Side-chain replacements in a minibinder against a zinc-ribbon protein

A proline in a target loop lay against a tyrosine, an alanine, a serine and a histidine on the first helix of a 69-residue minibinder. The target was a zinc-ribbon domain-containing protein from Eubacteriales, and the site spanned that loop and the neighbouring strands.

Target sequence: MDHLMKEEREIFKGAANIQYQKGPASVLGYNKGGHLTLTNQRLIFIAHALNIGQKEYYIPLSEIKYAQNGFHILTPTPNMIKIECNSGEIYKFVVKGKEKETWKRLIMQYALEVKQKKTVESNTNVSVKFCSNCGNQILANAKFCGNCGMKIQQ

Starting binder: DSYEKVYDAASEVHDIILDGGDDFEEQVYKYLKKAKLSDKEQEMLVKSIKYNMPEYAEMVERVLDKLNN

Folding the sequences together gives this model.
Amino acid sequence: MDHLMKEEREIFKGAANIQYQKGPASVLGYNKGGHLTLTNQRLIFIAHALNIGQKEYYIPLSEIKYAQNGFHILTPTPNMIKIECNSGEIYKFVVKGKEKETWKRLIMQYALEVKQKKTVESNTNVSVKFCSNCGNQILANAKFCGNCGMKIQQ
Amino acid sequence: DSYEKVYDAASEVHDIILDGGDDFEEQVYKYLKKAKLSDKEQEMLVKSIKYNMPEYAEMVERVLDKLNN
Repeated sequence: MDHLMKEEREIFKGAANIQYQKGPASVLGYNKGGHLTLTNQRLIFIAHALNIGQKEYYIPLSEIKYAQNGFHILTPTPNMIKIECNSGEIYKFVVKGKEKETWKRLIMQYALEVKQKKTVESNTNVSVKFCSNCGNQILANAKFCGNCGMKIQQ
Repeated sequence: DSYEKVYDAASEVHDIILDGGDDFEEQVYKYLKKAKLSDKEQEMLVKSIKYNMPEYAEMVERVLDKLNN
């Protein structure tokens, strides 16, 4: 079965465990193991075969609002990457420690490329860029990201 | 400090599990034996695993029971 769309190519793939939350409120969570794939267009998670429930998750890079380290007030969340989408959906992936920075870097790189392409097509008289930490759209002259608080370098 | 020790231990346990080896429980045992976590740190580790990978929490509890007895 071909999971890739036209002009879509795989960039990076690895084992992961997913936590999925369906809406902006944390109503339902689900945890399962599988494989995470980054393409030039999407983040794709395929759960191990014969899992109960939804086993395929597709996240268009254009829909990623930000990607950052996971956090929980009561317990450590090592190697967790939190993805929040424009819809308010939240995906959390636990990845291998050796791959964590590669995942974060590549997700940010390809999400920013997709968003920069869309920004150029839609408007050229407003100077904007995207936060390298979370992917949020910011003014080109901003000193701090309004979403994640990261200091923006010139 | 204790938070950093638990963070590192949970990270390594996650890596061992994600590698998918048939002997992952033995590998977790060998690692945790060297980590020498206090009782409180072991409690924090179990809570972290329950949150991050709940399907493996019983295995981690079993390993810790073995180390303490």

The structures and binding effects described here, however plausible, were computed rather than measured. Each design was made from, and compared with, the best one so far, called the parent. All replacements were in the binder.

1. N52Y+E55Y replaced Asn52, which hydrogen-bonded to the backbone of target Pro76, and Glu55, which hydrogen-bonded to target Asn17. I'd call the pair a heavy loser for predicted binding. No reliable complex emerged, perhaps because these polar sites could not accommodate large rings.

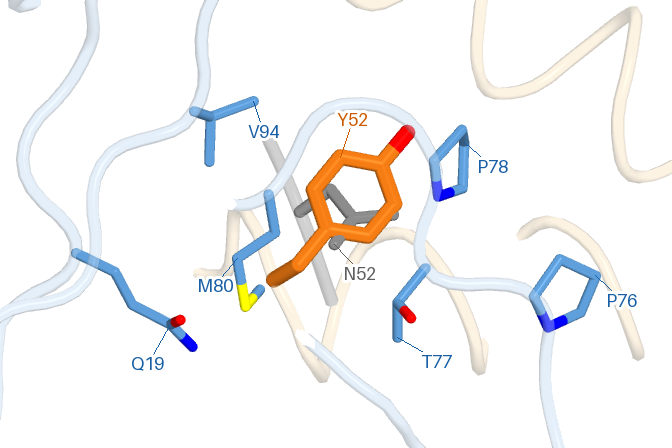
N52Y near target Pro76, Thr77 and Met80, with the old side chain gray, the new one orange and target residues blue. Throughout, dashed lines are the polar contacts of just the one model drawn; some don't hold up in repeat predictions, and the text doesn't count them.

2. V6M+L18F changed Val6, which grazed target Pro76, and Leu18, which nestled against target Ala15, Ala16, Val95 and Lys96. Interaction was predicted to be strongly disfavoured. The binder could not be placed with confidence, so contacts could not show which enlargement mattered.

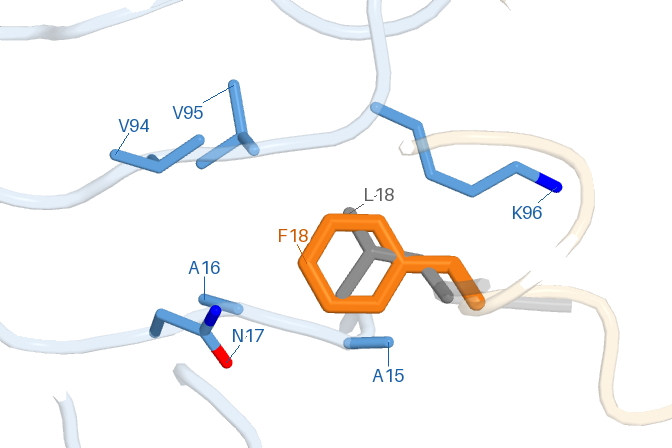
L18F beside target Ala15, Ala16, Val95 and Lys96.

3. Y7L+K47L replaced Tyr7, which rested on target Pro76 and Pro78, and Lys47, which brushed target Thr75. The modelled complex bound far less tightly than the parent's. Its arrangement was uncertain. Aromatic rings stack well on prolines, making the lost ring the likelier cause.

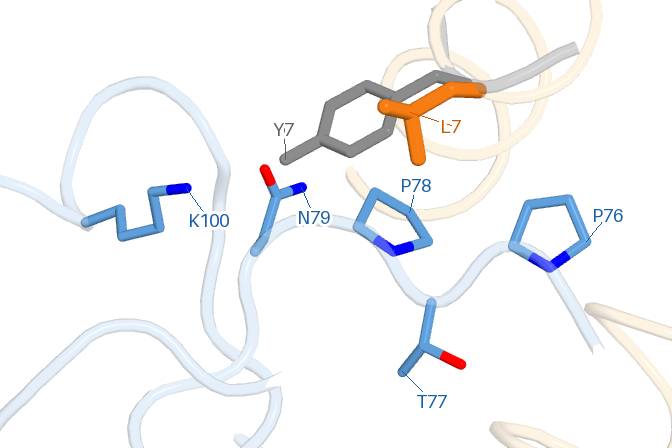
Y7L beside target Pro76 and Pro78.

4. N52F+P54M altered Asn52, bonded to the target's Pro76 backbone, and Pro54, which leaned on target Asn31 from helix 4. Modelled with the target, this was seemingly a much weaker binder. It found no dependable position. Phenylalanine's bulk and lack of a hydrogen-bonding group may have contributed.

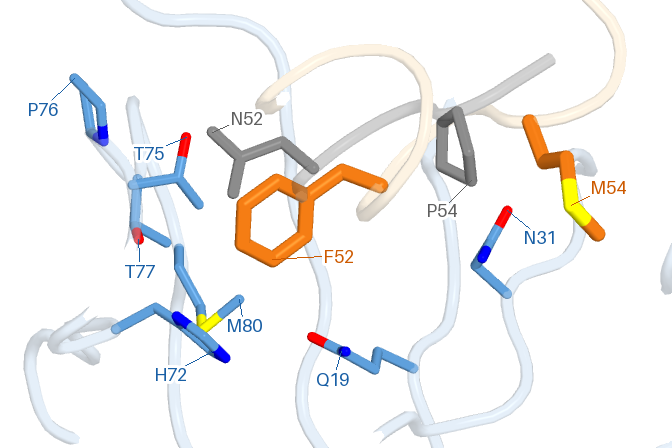
N52F+P54M with target Asn31, Pro76, Thr77 and Met80.

5. D15N+E55Q turned two acids into amides. Asp15 had touched target Lys96 and bonded to the target's Gly97 backbone, while Glu55 had bonded to target Asn17. Predicted recognition improved over the parent. Both amides kept those hydrogen bonds; Asn15 lost contact with target Lys96, and Gln55 gained contact with target Asn31. Neutral groups may have been cheaper to withdraw from water, though neither replacement was tested alone. This design became the parent.

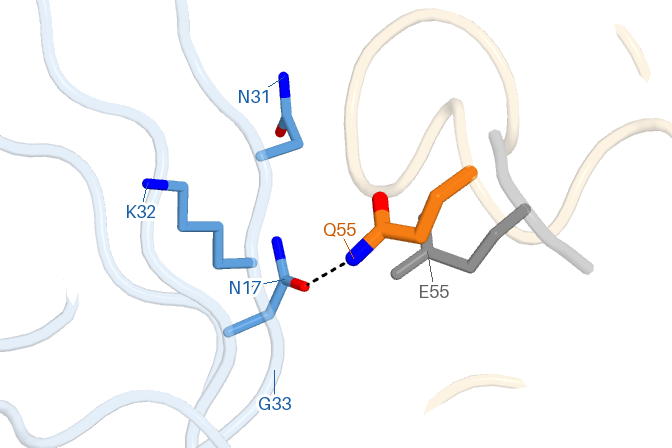
E55Q beside target Asn17 and Asn31.

6. A10V+N52R changed Ala10, which sat against target Pro78, and Asn52, which in this parent met target Thr77 and Met80 as well as the Pro76 backbone. Computed affinity fell sharply. No trustworthy structure resulted, and either larger side chain could have crowded the target loop.

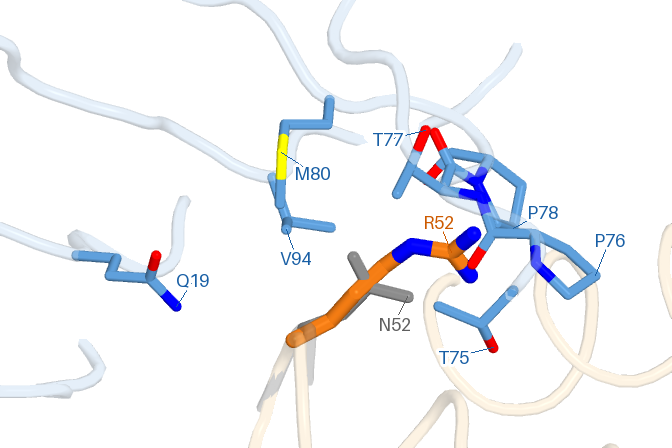
N52R overlaid on the parent's pose, near target Pro76, Thr77 and Met80.

7. S11A+N52Y replaced Ser11, which touched target Pro78 and hydrogen-bonded to target Asn79, along with Asn52, the partner of target Pro76, Thr77 and Met80. I'd call this a predicted loser by a wide margin. The binding mode was unresolved. Suspicion of bulk at binder position 52 grew, although losing the serine hydroxyl could also have hurt.

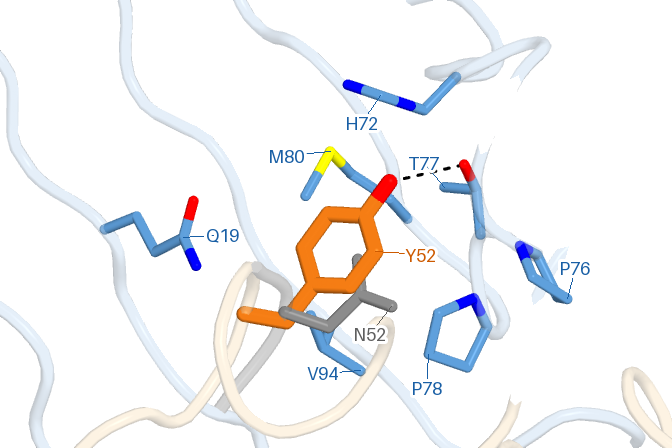
N52Y among target Gln19, Pro76, Thr77 and Met80.

8. L18Y+K47R changed Leu18, then lying against target Ala15, Ala16, Val94, Val95 and Lys96, and Lys47, at the edge of target Thr75. Interaction was expected to be heavily disfavoured. Tyr18 hydrogen-bonded to target Asn17 and the target's Asn17 and Val94 backbones, while Arg47 stayed peripheral. Contacts shifted elsewhere: binder Tyr3, Met44 and Ser48 gained some, but His14 lost target Pro78's backbone and Val94, and Ser48 lost its bond to target Thr75. Fitting the ring apparently disturbed more than its new bonds repaid.

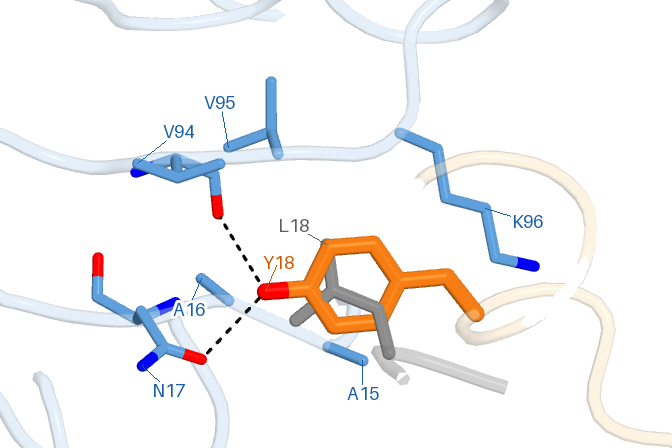
L18Y with target Ala15, Ala16, Asn17 and Val94.

9. L18F+K47S revisited Leu18, on the patch around target Ala15 and Val95, and Lys47, near target Thr75. The complex was predicted to bind less tightly than the parent's. Phe18 kept the patch and reached target Asn17, and binder Met44 met target Pro76. However, the binder's His14, Asn52 and Met53 lost their respective links to the target's Pro78 backbone, Met80 and Val94. A ring seemed to fit this patch less comfortably than leucine.

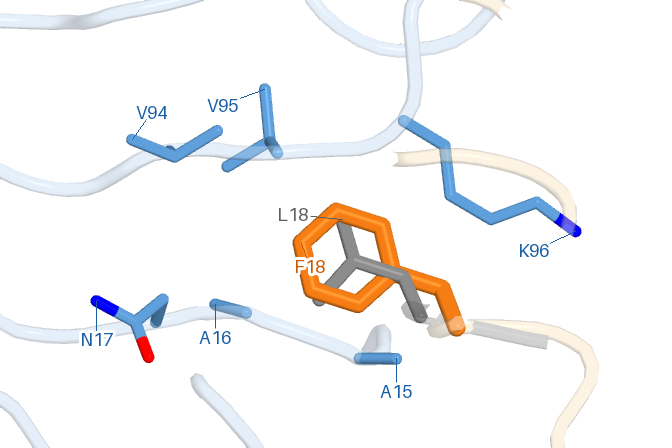
L18F against target Ala15, Asn17, Val94 and Val95.

10. A10L+Y51S replaced Ala10, next to target Pro78, and Tyr51 in helix 3. That tyrosine lay among target His72, Thr75, Thr77 and Met80, hydrogen-bonding to target Lys92 and, through its backbone, to target Gln19. The modelled variant appeared a far weaker binder. It had no credible placement. Crowding at the proline, lost tyrosine packing or both could have been responsible.

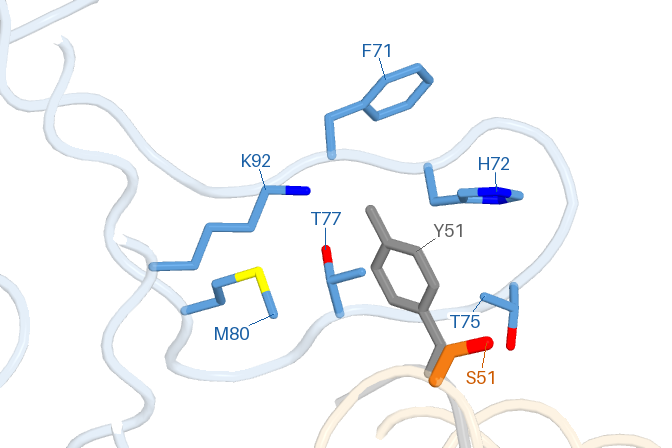
Y51S superimposed on the parent's pose, with target His72, Thr75, Met80 and Lys92.

11. H14L+K66R changed His14, which contacted target Pro78 and Val94 and bonded to that proline's backbone, and Lys66, which had no lasting target contact. Computed recognition was better than in the parent. Leu14 settled against target Pro78, Asn79 and Val94. Binder Asn15 gained a bond to target Asn79 and contact with target Lys96, and Met44 reached target Pro76, though Asn52 left target Met80. Leucine plausibly suited the nonpolar proline and valine, but a contribution from Arg66, still without a steady contact, could not be excluded. Both replacements were carried forward.

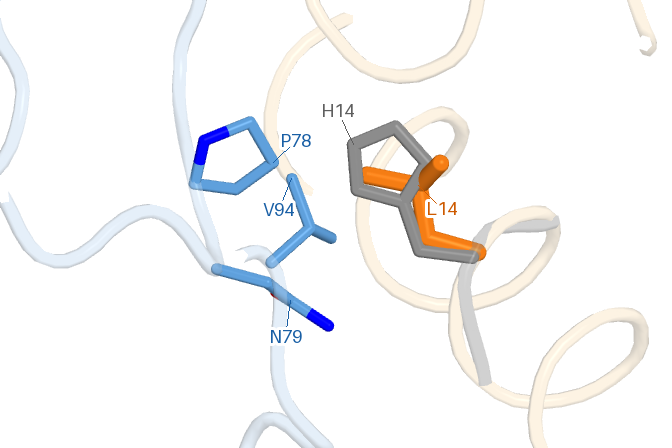
H14L among target Pro78, Asn79 and Val94.

12. D19S+N52P replaced Asp19, which formed a salt bridge with target Lys96, and Asn52, bonded to the target's Pro76 backbone. Predicted affinity dropped steeply. No convincing complex formed. Serine cannot make the salt bridge, and proline may have distorted helix 3.

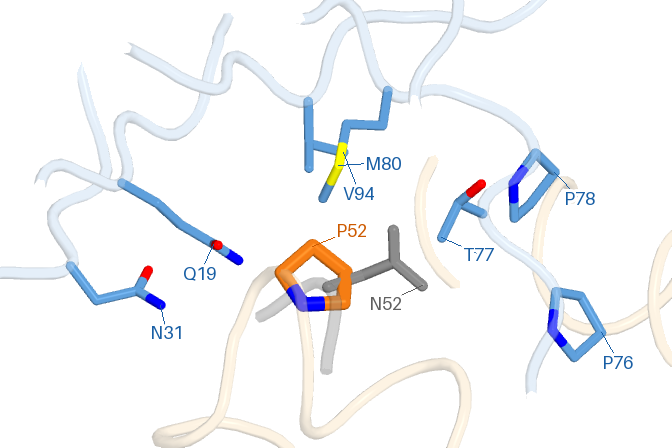
N52P placed on the parent's pose, near target Pro76, Thr77 and Met80.

13. L14M+M53I exchanged Leu14, against target Pro78, Asn79 and Val94, and the loop residue Met53, against target Asn17 and Val94. I'd call the pair about neutral for predicted binding, and the parent stayed. Met14 kept leucine's partners, Ile53 retained only target Asn17, and binder Asn52 regained target Met80. Flexible methionine apparently filled much the same space as leucine.

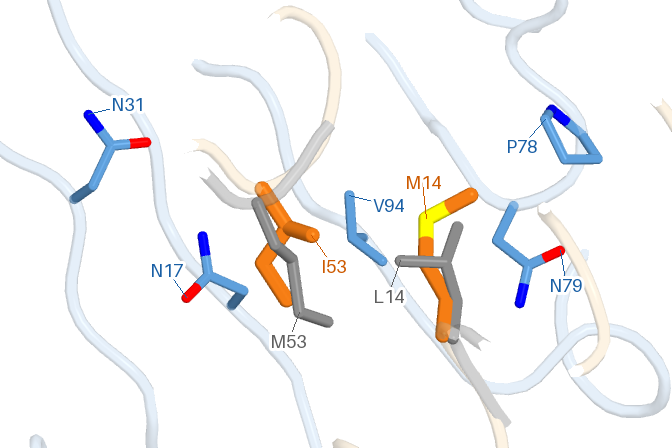
L14M+M53I with target Asn17, Pro78, Asn79 and Val94.

14. L14V+M53L varied the same two residues, which shared target Val94. Modelled interaction was greatly disfavoured. Leu53 preserved methionine's contacts, but Val14 no longer reached target Pro78. Binder Asn15 also lost target Lys96, and Leu18 lost target Val94. Valine, shorter and less suited to helices, was the more probable cause.

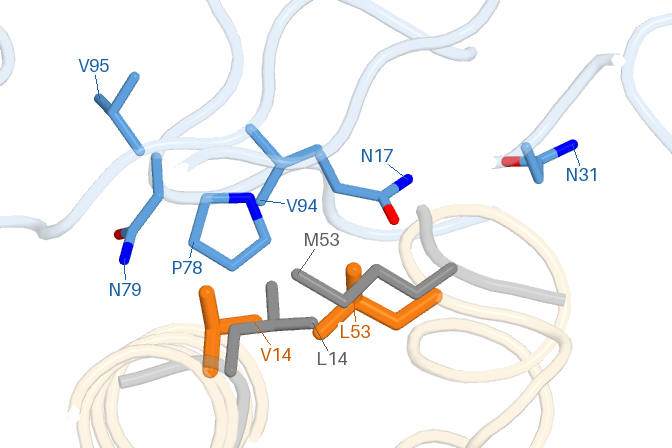
L14V+M53L with target Asn17, Pro78, Asn79 and Val94.

15. V6A+M53R changed Val6, marginally touching target Pro76, and Met53, resting on target Asn17 and Val94. The computed complex held far less tightly than the parent's. Its geometry was unreliable, but a charge beside the target's nonpolar valine was a plausible liability.

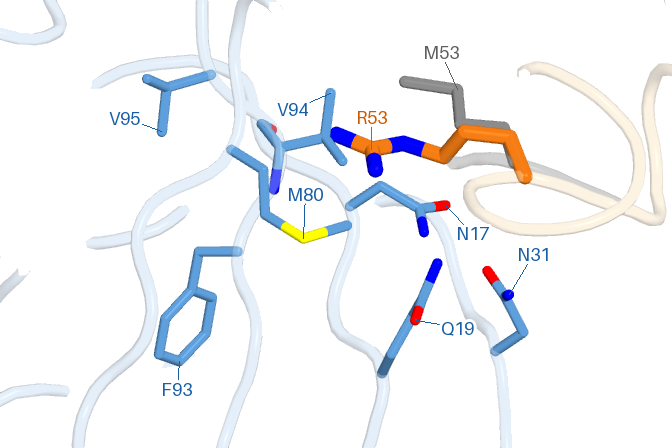
M53R overlaid on the parent's pose, near target Asn17 and Val94.

16. Y51I+M53R replaced Tyr51, with its broad contacts around target His72 and Met80, and Met53, beside target Asn17 and Val94. In the model this was seemingly a much poorer binder. It lacked a well-defined position. Arginine was again suspect, though the lost tyrosine confounded the comparison.

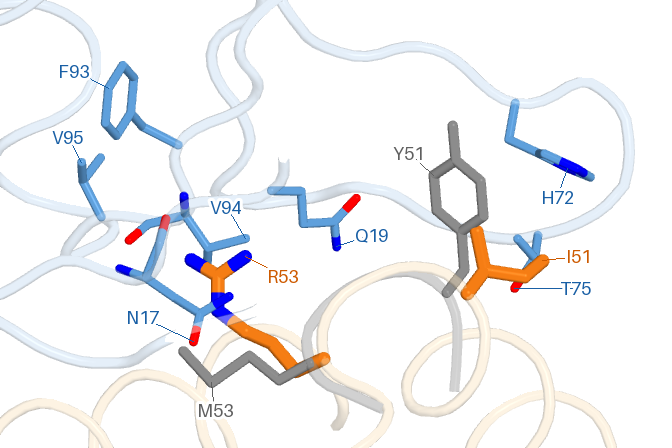
Y51I+M53R laid over the parent's pose, with target Asn17, His72, Thr75 and Val94.

17. Y7F+P54A altered Tyr7, on target Pro76 and Pro78, and Pro54, on target Asn31. Predicted recognition roughly equalled that of the parent, which was retained. Phe7 kept both prolines, Ala54 only skimmed target Asn31, and binder Asn15 and Met44 lost some packing. The ring at binder position 7 therefore seemed more important than its hydroxyl.

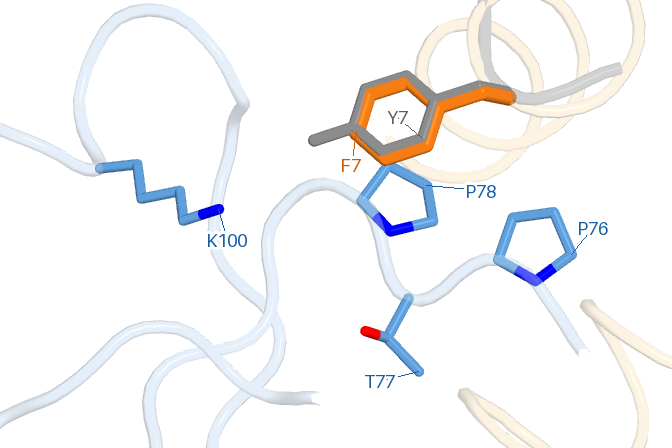
Y7F beside target Pro76 and Pro78.

18. Y3F+Q55D changed Tyr3, which lay on target Pro76, and Gln55, which hydrogen-bonded to target Asn17. Expected affinity fell. Phe3 kept its contact, whereas Asp55 lost the bond and merely brushed target Asn31; binder Asn15 also slipped from target Lys96. Aspartate was probably too short, since glutamate and glutamine had both made the bond.

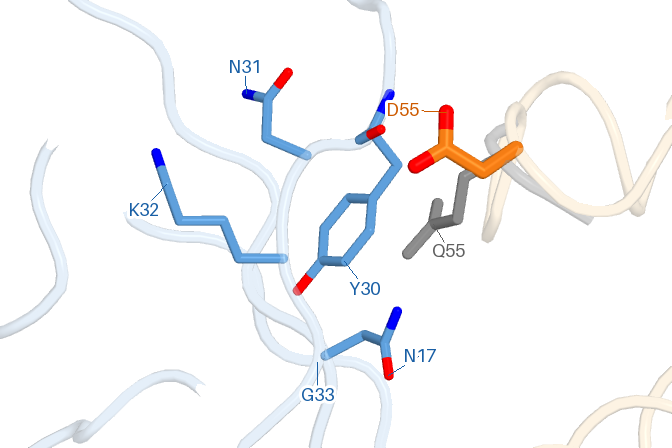
Q55D near target Asn17 and Asn31.

19. Y51T+N52T replaced Tyr51, which engaged target Gln19, His72, Thr75, Thr77, Met80 and Lys92, and Asn52, bonded to the target's Pro76 backbone. I'd call this essentially neutral for predicted binding, so the parent stood. Thr51 touched target His72 and Thr77 and hydrogen-bonded to target Thr75. Thr52 lay against target Thr77 and Met80, and both threonine backbones bonded to target Gln19. Binder Lys47 gained contact with target Thr75 as Ser48 lost its bond there. The small polar pair apparently made up for the lost interactions with new ones.

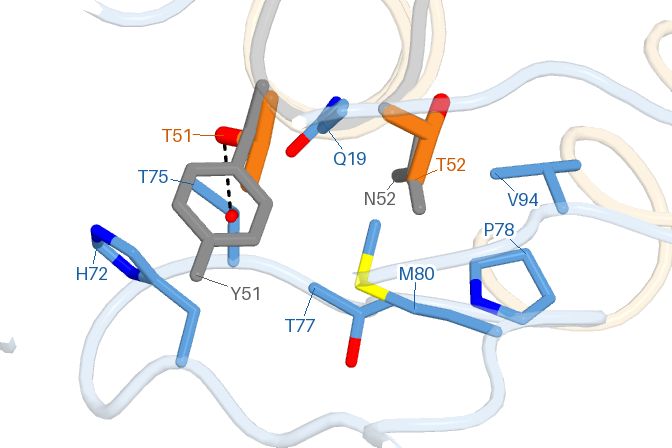
Y51T+N52T among target Gln19, His72, Thr75, Thr77 and Met80.

The best overall was design 11, carrying H14L+D15N+E55Q+K66R. It was predicted to bind far better than the starting binder, with a confidently modelled interface.

Final binder: DSYEKVYDAASEVLNIILDGGDDFEEQVYKYLKKAKLSDKEQEMLVKSIKYNMPQYAEMVERVLDRLNN

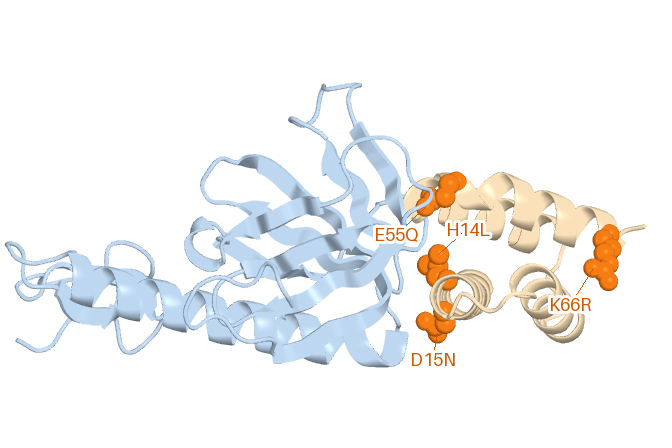
The final complex, with the target pale blue, the binder pale orange and the side chains that differ from the start as orange spheres.

The predictions favoured a binder whose first helix fitted closely over target Pro76, Pro78 and the adjoining strands. On the binder, that meant aromatic rings at positions 3 and 7, small residues at 10 and 11, leucine or methionine at 14, and leucine at 18. Polar binder residues completed the fit: Asn15 bonded to target Asn79 and Gly97, Asp19 paired with target Lys96, Ser48 held the target loop, and Gln55 reached target Asn17. Binder positions 51 and 52 worked as tyrosine with asparagine or as two threonines, and 53 as methionine or, alongside Met14, isoleucine.

Because replacements came in pairs, the warnings for single positions remained inferences. The predictions argued against enlarging binder position 10, valine at 14, rings at 18, bulky residues or proline at 52, arginine at 53, and a side chain at 55 too short to reach its partner.